The target is a type II toxin-antitoxin system RatA family toxin.

Target sequence: MDISRTALVPFSPDQMYRLVEDVNAYPEFLSWCTGATVLEQGETTQLASLDIAAAGIRKQFTTRNTLTPGRRLDMHLVDGPFRKLNGAWLFEALGDAGCKVTLTMSFETMGLFGGAFGRGFAHVADRLVADFTRRAEAVYR

Starting nanobody, numbered sequentially along its chain: QLQLVESGGGLVQAGGSMRLSCAASRNSNLILMGWHRQAPGKQRELVAKILLGITVYADSVKGRFTISRDNTKNTVYLQMNSLKVEDTAVYYCAAYDEDFEKQYWGQGTQVTVSS

Predicted starting complex, target first:
């Protein structure tokens, strides 16, 4: 399953990056996220675990994230109900005043409920850019 | 070559109101428009911007200034109410053209608020 979504927002790349990097805040505004933990935090790396609910199915997964502050955040699966999970957030400046936010993800689910969970997770992932745009409006307007 | 033309500036007493307009010289894919200002001896600062109906304001103007856009005329407006002497500045229109990936600036219009 491959997902690519782009949105244009009147917030800076740094503002949008900070929202995505702040994994501990995800349960505050993402309805599919029931818990989040930053297990390790470095300057260029982050190990984060998310509790998610998709299609009525609850799962946990962990990613190692590569951090390029204000520009990109790459996600690589460490553990979870996926055969594969990779993704990237890209934050590109629109002149002095805005940002083009792009999320790409590629994943394959596995296990007994893999098909239903996979469709539910695809729906969640497809909405992520809009969810973070809405969060930015609440935080930075 | 795209040009942004500001109008509506001038002299106004403190507490008064003024409306600035900025029109693009041709139809372009301008997805982000806004206003910046520069007072004497200060750096240019954001006043307001608008993208797809989402508006953002500098803290110093929230509640007093309103940005709006008429997409049919490719024109952005700044309604300035309850003006203060510290609002005195040259106001610049800004727009980002997605097709050319380029930021454009107007020549500026002076706003002077007298006490």
């Amino acid at each position: 399953m491959d997902i690519s979504r782009t949105a244009l927002v009147p917030f800076s790349p740094d503002q949008m990056y900070r929202l995505v990097e702040d994994v501990n805040a995800y349960p505050e505004f993402l309805s599919w996220c029931t818990g989040a933990t930053v297990l390790e935090q470095g300057e260029t790396t982050q190990l984060a675990s998310l509790d998610i609910a998709a299609a009525g199915i609850r799962k946990q997964f962990t990613t190692r994230n590569t951090l390029t502050p204000g520009r990109r955040l790459d996600m690589h699966l460490v553990d979870g109900p996926f055969r594969k999970l990779n993704g990237a957030w890209l934050f590109e400046a629109l002149g002095d005043a805005g940002c083009k936010v792009t999320l790409t993800m590629s994943f394959e689910t596995m296990g007994l409920f893999g098909g239903a969970f996979g469709r539910g997770f695809a729906h969640v992932a497809d909405r992520l850019v809009a969810d973070f745009t809405r969060r930015a409006e609440a935080v930075y307007r | 070559q795209l040009q942004l033309v500001e109008s509506g500036g001038g002299l106004v007493q403190a507490g008064g109101s003024m409306r600035l307009s900025c029109a693009a010289s041709r139809n372009s894919n301008l997805i982000l428009m806004g206003w910046h200002r520069q007072a004497p001896g200060k750096q240019r600062e954001l006043v307001a911007k608008i993208l797809l109906g989402i508006t953002v304001y500098a803290d110093s103007v929230k509640g007093r200034f309103t940005i709006s856009r008429d997409n049919t005329k490719n024109t952005v407006y700044l309604q300035m109410n309850s003006l203060k002497v510290e609002d005195t500045a040259v106001y610049y229109c800004a727009a980002y053209d997605e097709d050319f990936e380029k930021q454009y600036w107007g020549q500026g219009t002076q706003v002077t608020v007298s006490s």

All structures and binding effects here are computed predictions, not measurements.

Q: Binder K49, in CDR2, rests against target P10 and A97 and hydrogen-bonds to their backbones. Would K49V be a step backward?

A: No, predicted binding more or less stands still, and the starting design remains the baseline. V49 loses those bonds and only grazes both residues. Binder L46 now meets target A97 and binder Q103 gains a hydrogen bond to target D96, which may compensate.

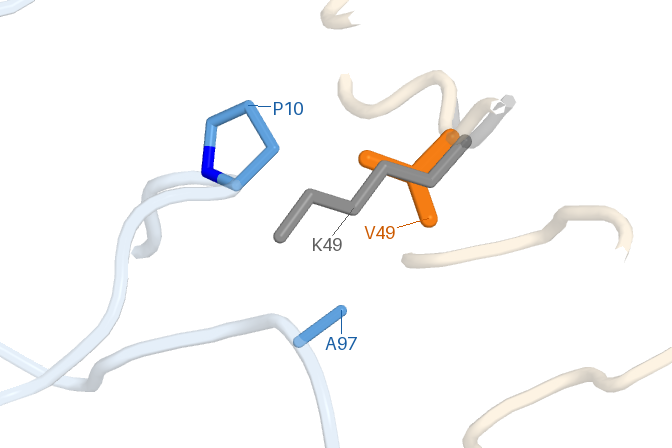
K49V beside target P10 and A97, with the old side chain gray, the new one orange and target residues blue. Throughout, dashed lines are the polar contacts of just the one model drawn; the description keeps to bonds found in a majority of the models.

Q: Binder Y96, in CDR3, lies against target L94 and G95. If you don't mind my asking, does Y96I reduce the binder's hold?

A: Yes, the predicted hold is greatly reduced, and the edit is dropped. No reliable bound structure emerges, but a short, branched isoleucine probably cannot cover the surface that the flat ring does.

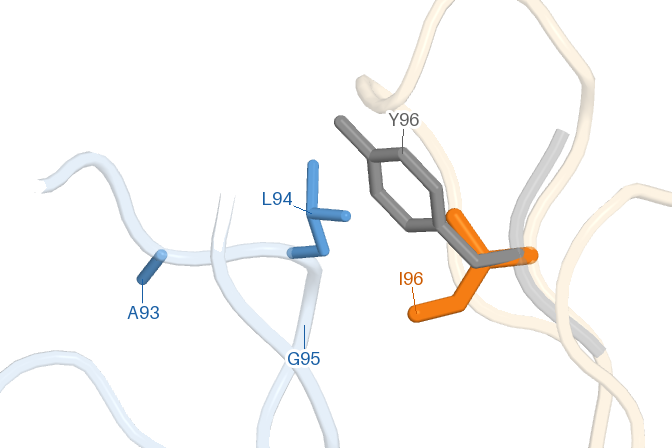
Y96I beside target A93, L94 and G95.

Q: Binder L51, in CDR2, sits on target L8, V9 and P10. Pick the word for binding with L51W: stronger or weaker?

A: Weaker, by prediction, so leucine stays. The variant's placement is uncertain, though tryptophan may be too bulky to lie along this stretch of the target.

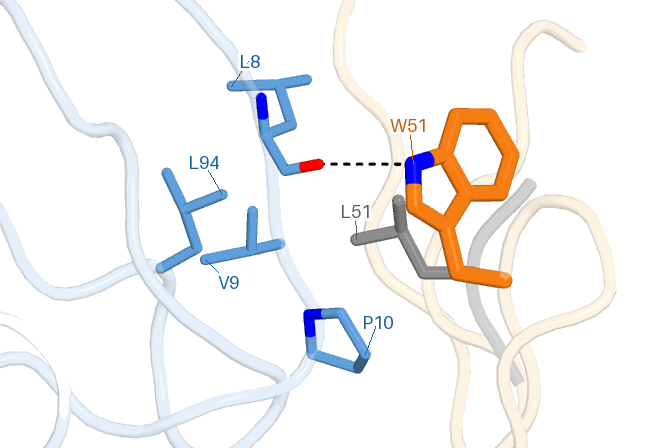
L51W near target L8, V9, P10 and L94.

Q: Binder I31, in CDR1, brushes target L8 and L94, while binder V56, in CDR2, presses on target P10 and F11. Would I31Y with V56I be a setback?

A: Yes, predicted binding worsens sharply, and neither edit is kept. The complex cannot be modelled with confidence. Both side chains grow, so crowding is plausible at either site.

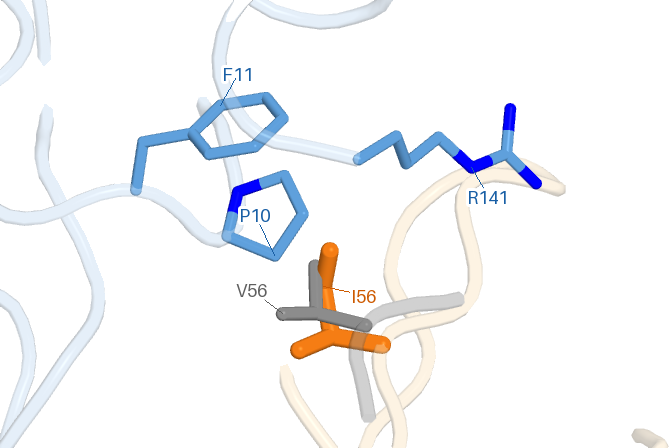
V56I near target P10, F11 and R141.

Q: Binder I54, in CDR2, touches target P10 and helix residue E137. Binder Q103, in CDR3, touches target G95 and hydrogen-bonds to the backbone of target D96. Does I54Q with Q103L loosen the hold?

A: Yes, the computed hold is far looser, and the baseline stands. There is no dependable structure to inspect. A polar glutamine may suit the target's proline ring poorly, and leucine cannot make the hydrogen bond, but this step does not separate those costs.

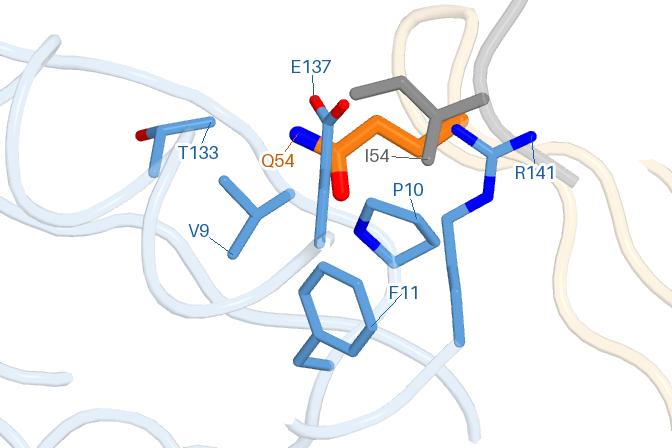
I54Q, laid onto the baseline's pose, near target V9, P10, F11, T133, E137 and R141.

Q: Now take Q103R alone, replacing the binder glutamine that meets target G95 and D96. Is binding stronger or weaker?

A: Much weaker in the prediction, so glutamine stays. Arginine might seem a natural partner for the acidic target D96, yet no trustworthy binding position is found. Fitting against this loop's backbone may matter more than matching its charge.

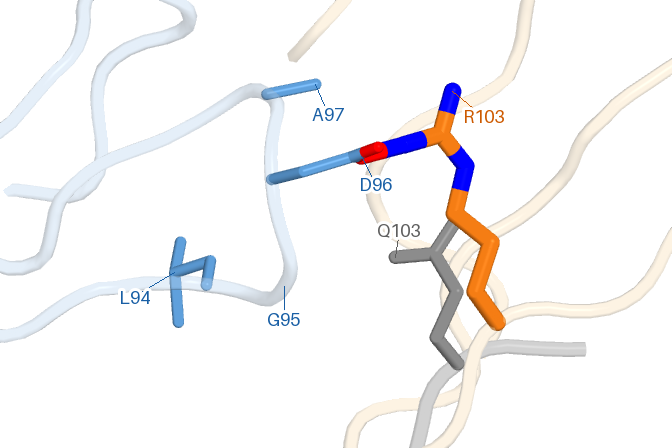
Q103R beside target L94, G95, D96 and A97.

Q: Binder T55, in CDR2, hydrogen-bonds to target R141 through both backbone and side chain. Binder K102, in CDR3, has no lasting target contact. Would T55A with K102P be a step backward?

A: Yes, predicted binding worsens greatly, leaving the bound arrangement unclear, and both edits are discarded. Alanine removes a bonding hydroxyl, while proline could distort the backbone beside binder Q103. Either or both may be responsible.

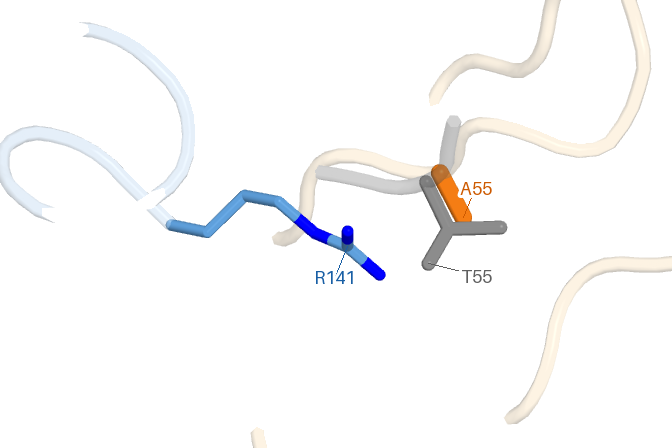
T55A, laid onto the baseline's pose, beside target R141.

Q: Binder I54 nestles against target P10 and E137. May I ask whether I54F reduces the hold?

A: Yes, the modelled hold falls steeply, so isoleucine remains. The variant cannot be placed reliably. Since phenylalanine is also nonpolar, the likely problem is size or shape where the target's loop meets its helix.

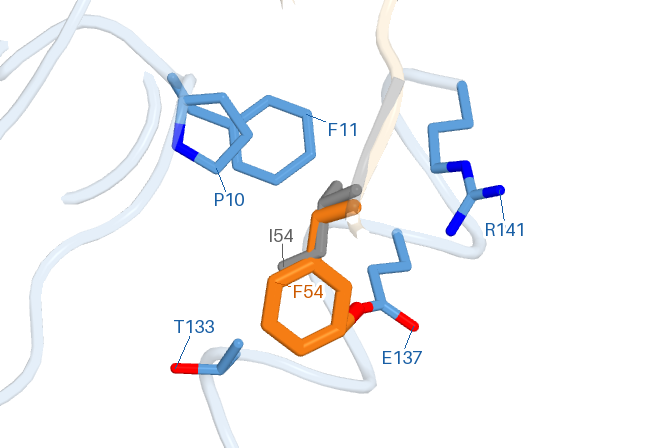
I54F near target P10, F11, T133, E137 and R141.

Q: Binder E98, in CDR3, only skims target L8. Which word fits binding with E98L: stronger or weaker?

A: Stronger, as predicted from the model, and E98L enters the baseline. L98 settles against target L8, and binder L32, already on target A97, also reaches target P10. A nonpolar side chain probably suits the target's leucine better than a charged one.

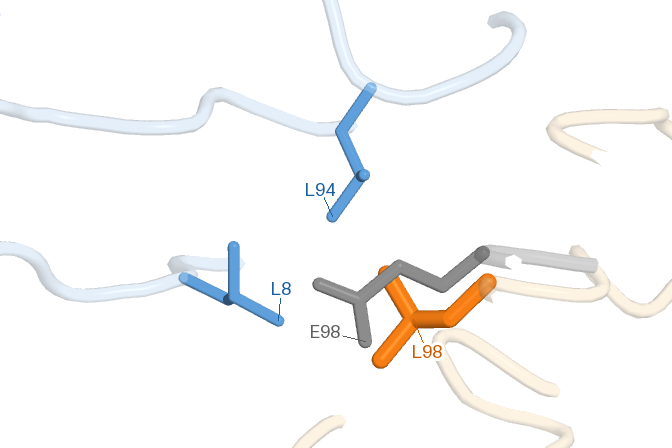
E98L near target L8 and L94.

Q: Binder I31 lightly touches target L8 and L94, and binder L52, in CDR2, grazes target L8. Would I31V with L52D set this baseline back?

A: No, it is a predicted step forward, and both edits are carried on. V31 sits against target L8, D52 makes no lasting contact, and binder Q103 adds a hydrogen bond to target D96. Valine may fit more neatly and aspartate may suit an exposed position, but neither can be credited alone.

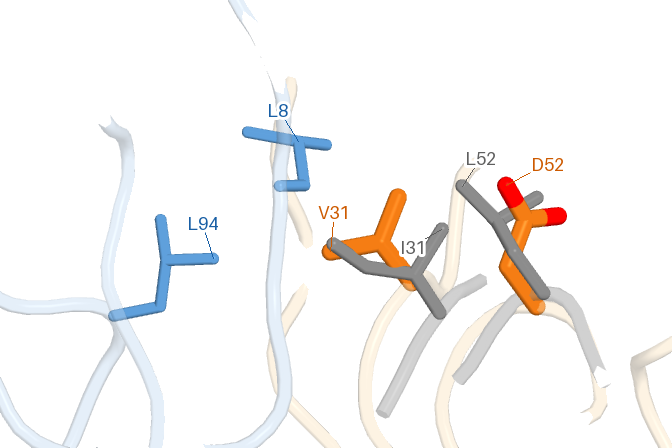
I31V and L52D with target L8 and L94.

Q: Binder V31 now rests on target L8, while binder Q103 touches target G95 and bonds to the backbone and side chain of target D96. Does V31L with Q103R weaken the grip?

A: Yes, the predicted grip is much weaker, with no convincing bound structure, and the baseline is unchanged. Q103R was damaging alone and may explain this too, so the effect of V31L is unknown.

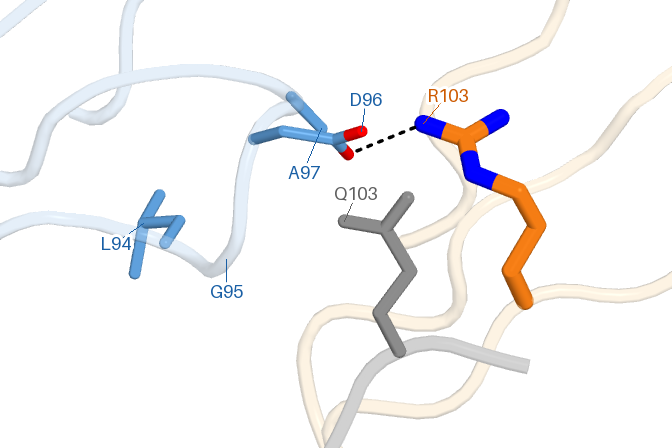
Q103R with target L94, G95, D96 and A97.

Q: Binder L51 covers target L8, V9 and P10, and binder T55 now bonds to target R141 through its own backbone only. Choose a word for binding with L51V and T55N: stronger or weaker?

A: Far weaker, by computation, and neither edit is kept. V51 touches the same residues, but N55 scarcely reaches target R141, and binder Q103 loses its added bond to target D96. The lost bonds are a plausible cause, although the smaller valine may also fit less snugly.

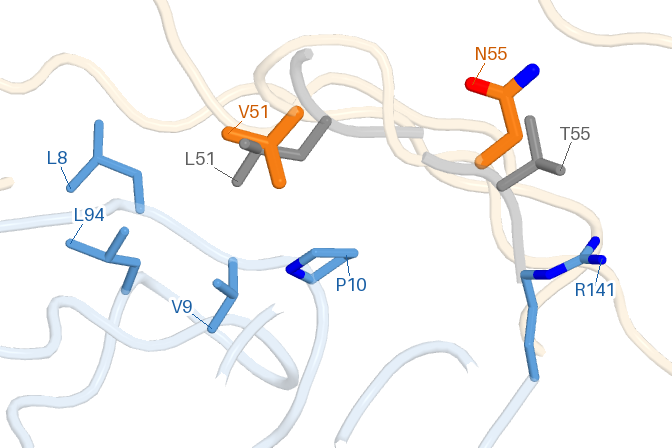
L51V and T55N with target L8, V9, P10, L94 and R141.

Q: Neither binder G53, in CDR2, nor binder F100, in CDR3, keeps in contact with the target. Would G53D with F100A be a step backward?

A: No, predicted binding improves, and both edits join the baseline. The new residues make no lasting target contact either, so the contacts do not explain the gain.

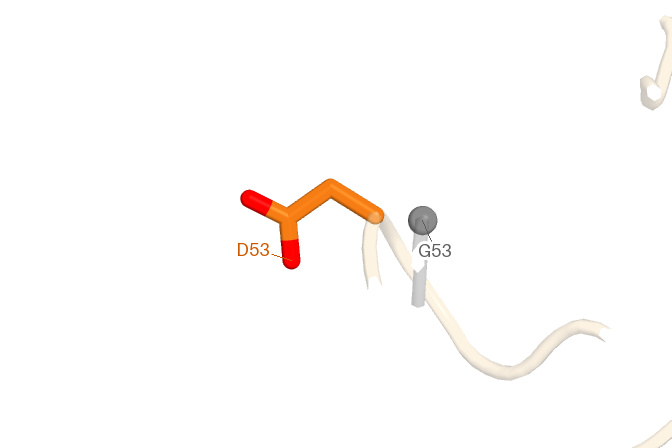
G53D, with no target residue close enough to be drawn.

Q: Binder T55 has its backbone bond to target R141, and binder Q103 lies on target G95 while bonding to target D96. Might I ask whether T55D with Q103L reduces the hold?

A: No, the expected hold is about the same, and the baseline stays. D55 keeps the backbone bond and adds a salt bridge to target R141. L103 still touches target G95 but loses the bonds to target D96. The gain and loss may cancel.

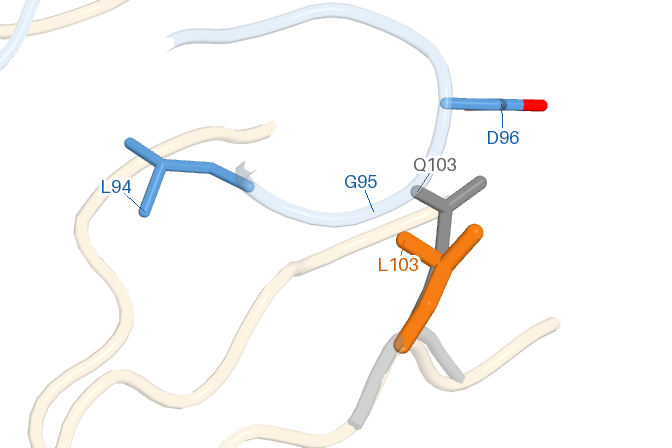
Q103L beside target L94, G95 and D96.

Q: Binder Y96 leans on target L94 and G95, while binder L98 by now only brushes target L8 and L94. With Y96E and L98A, is binding stronger or weaker?

A: Much weaker in the prediction, so both edits are dropped. The variant's position is unresolved. As with Y96I, losing the aromatic ring is a likely cost, and trimming L98 may add to it.

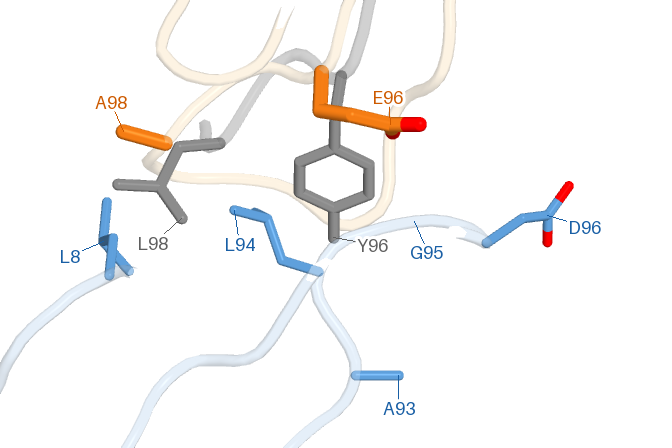
Y96E and L98A near target L8, A93, L94, G95 and D96.

Q: Binder V31 contacts target L8, and binder V56 contacts target P10 and F11. Would V31E with V56I move the design backward?

A: Yes, predicted binding worsens greatly, and the edits are left out. Both new residues keep the same partners, but binder I54 loses a contact it has acquired with target F11, and binder Q103 no longer rests on target G95. A charge against leucine, or extra bulk at position 56, may shift the binder. Both steps containing V56I fare badly, but neither isolates it.

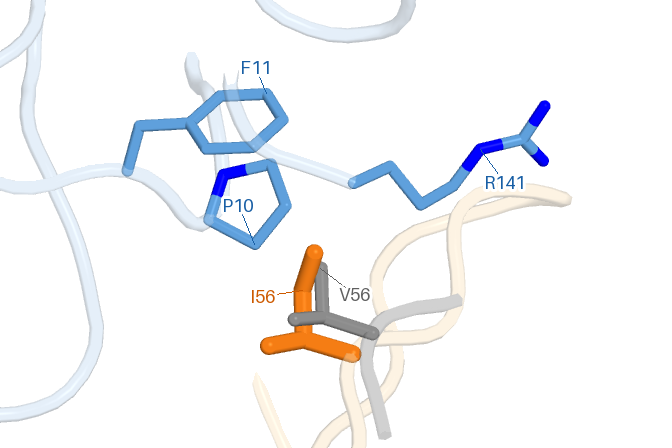
V56I beside target P10, F11 and R141.

The best design overall carries I31V, L52D, G53D, E98L and F100A. It is predicted to bind far better than the start, and its interface is modelled with confidence.

Final sequence: QLQLVESGGGLVQAGGSMRLSCAASRNSNLVLMGWHRQAPGKQRELVAKILDDITVYADSVKGRFTISRDNTKNTVYLQMNSLKVEDTAVYYCAAYDLDAEKQYWGQGTQVTVSS

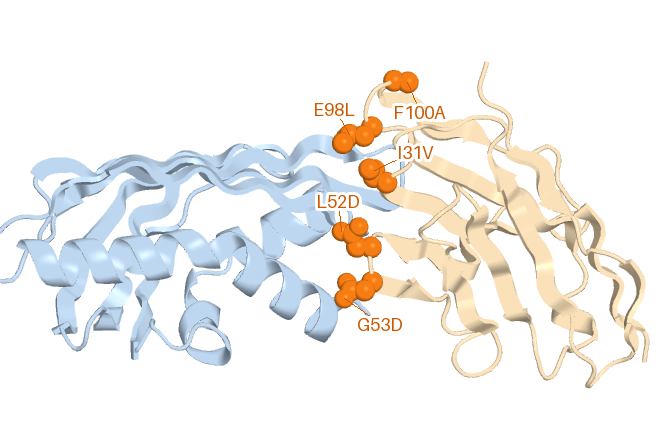
The whole final complex, with the target pale blue, the binder pale orange and side chains that differ from the start as orange spheres.

The predictions favor modestly sized nonpolar side chains over the target's strand and loop from L8 to F11. Binder V31, L32, L51, I54 and V56 cover this stretch, with I54 also reaching target E137. Leucine is preferred to glutamate at binder position 98, near target L8. Along target L94 to A97, the preference is for an aromatic ring at binder 96 and a hydrogen-bonding glutamine at 103.

Some polar contacts allow alternatives. Binder K49 bonds to the target backbone, yet valine does about as well. Binder position 55 appears to need its backbone bond to target R141, which both threonine and aspartate preserve. Binder D52, D53 and A100 belong to favored pairs of edits but have no clear interface role.

The predictions argue against tryptophan at binder 51, phenylalanine at 54, replacing the ring at 96 and arginine at 103. With less certainty, because they appear only in pairs, they also disfavor larger or charged residues at 31, valine at 51, glutamine at 54, alanine or asparagine at 55, isoleucine at 56 and proline at 102.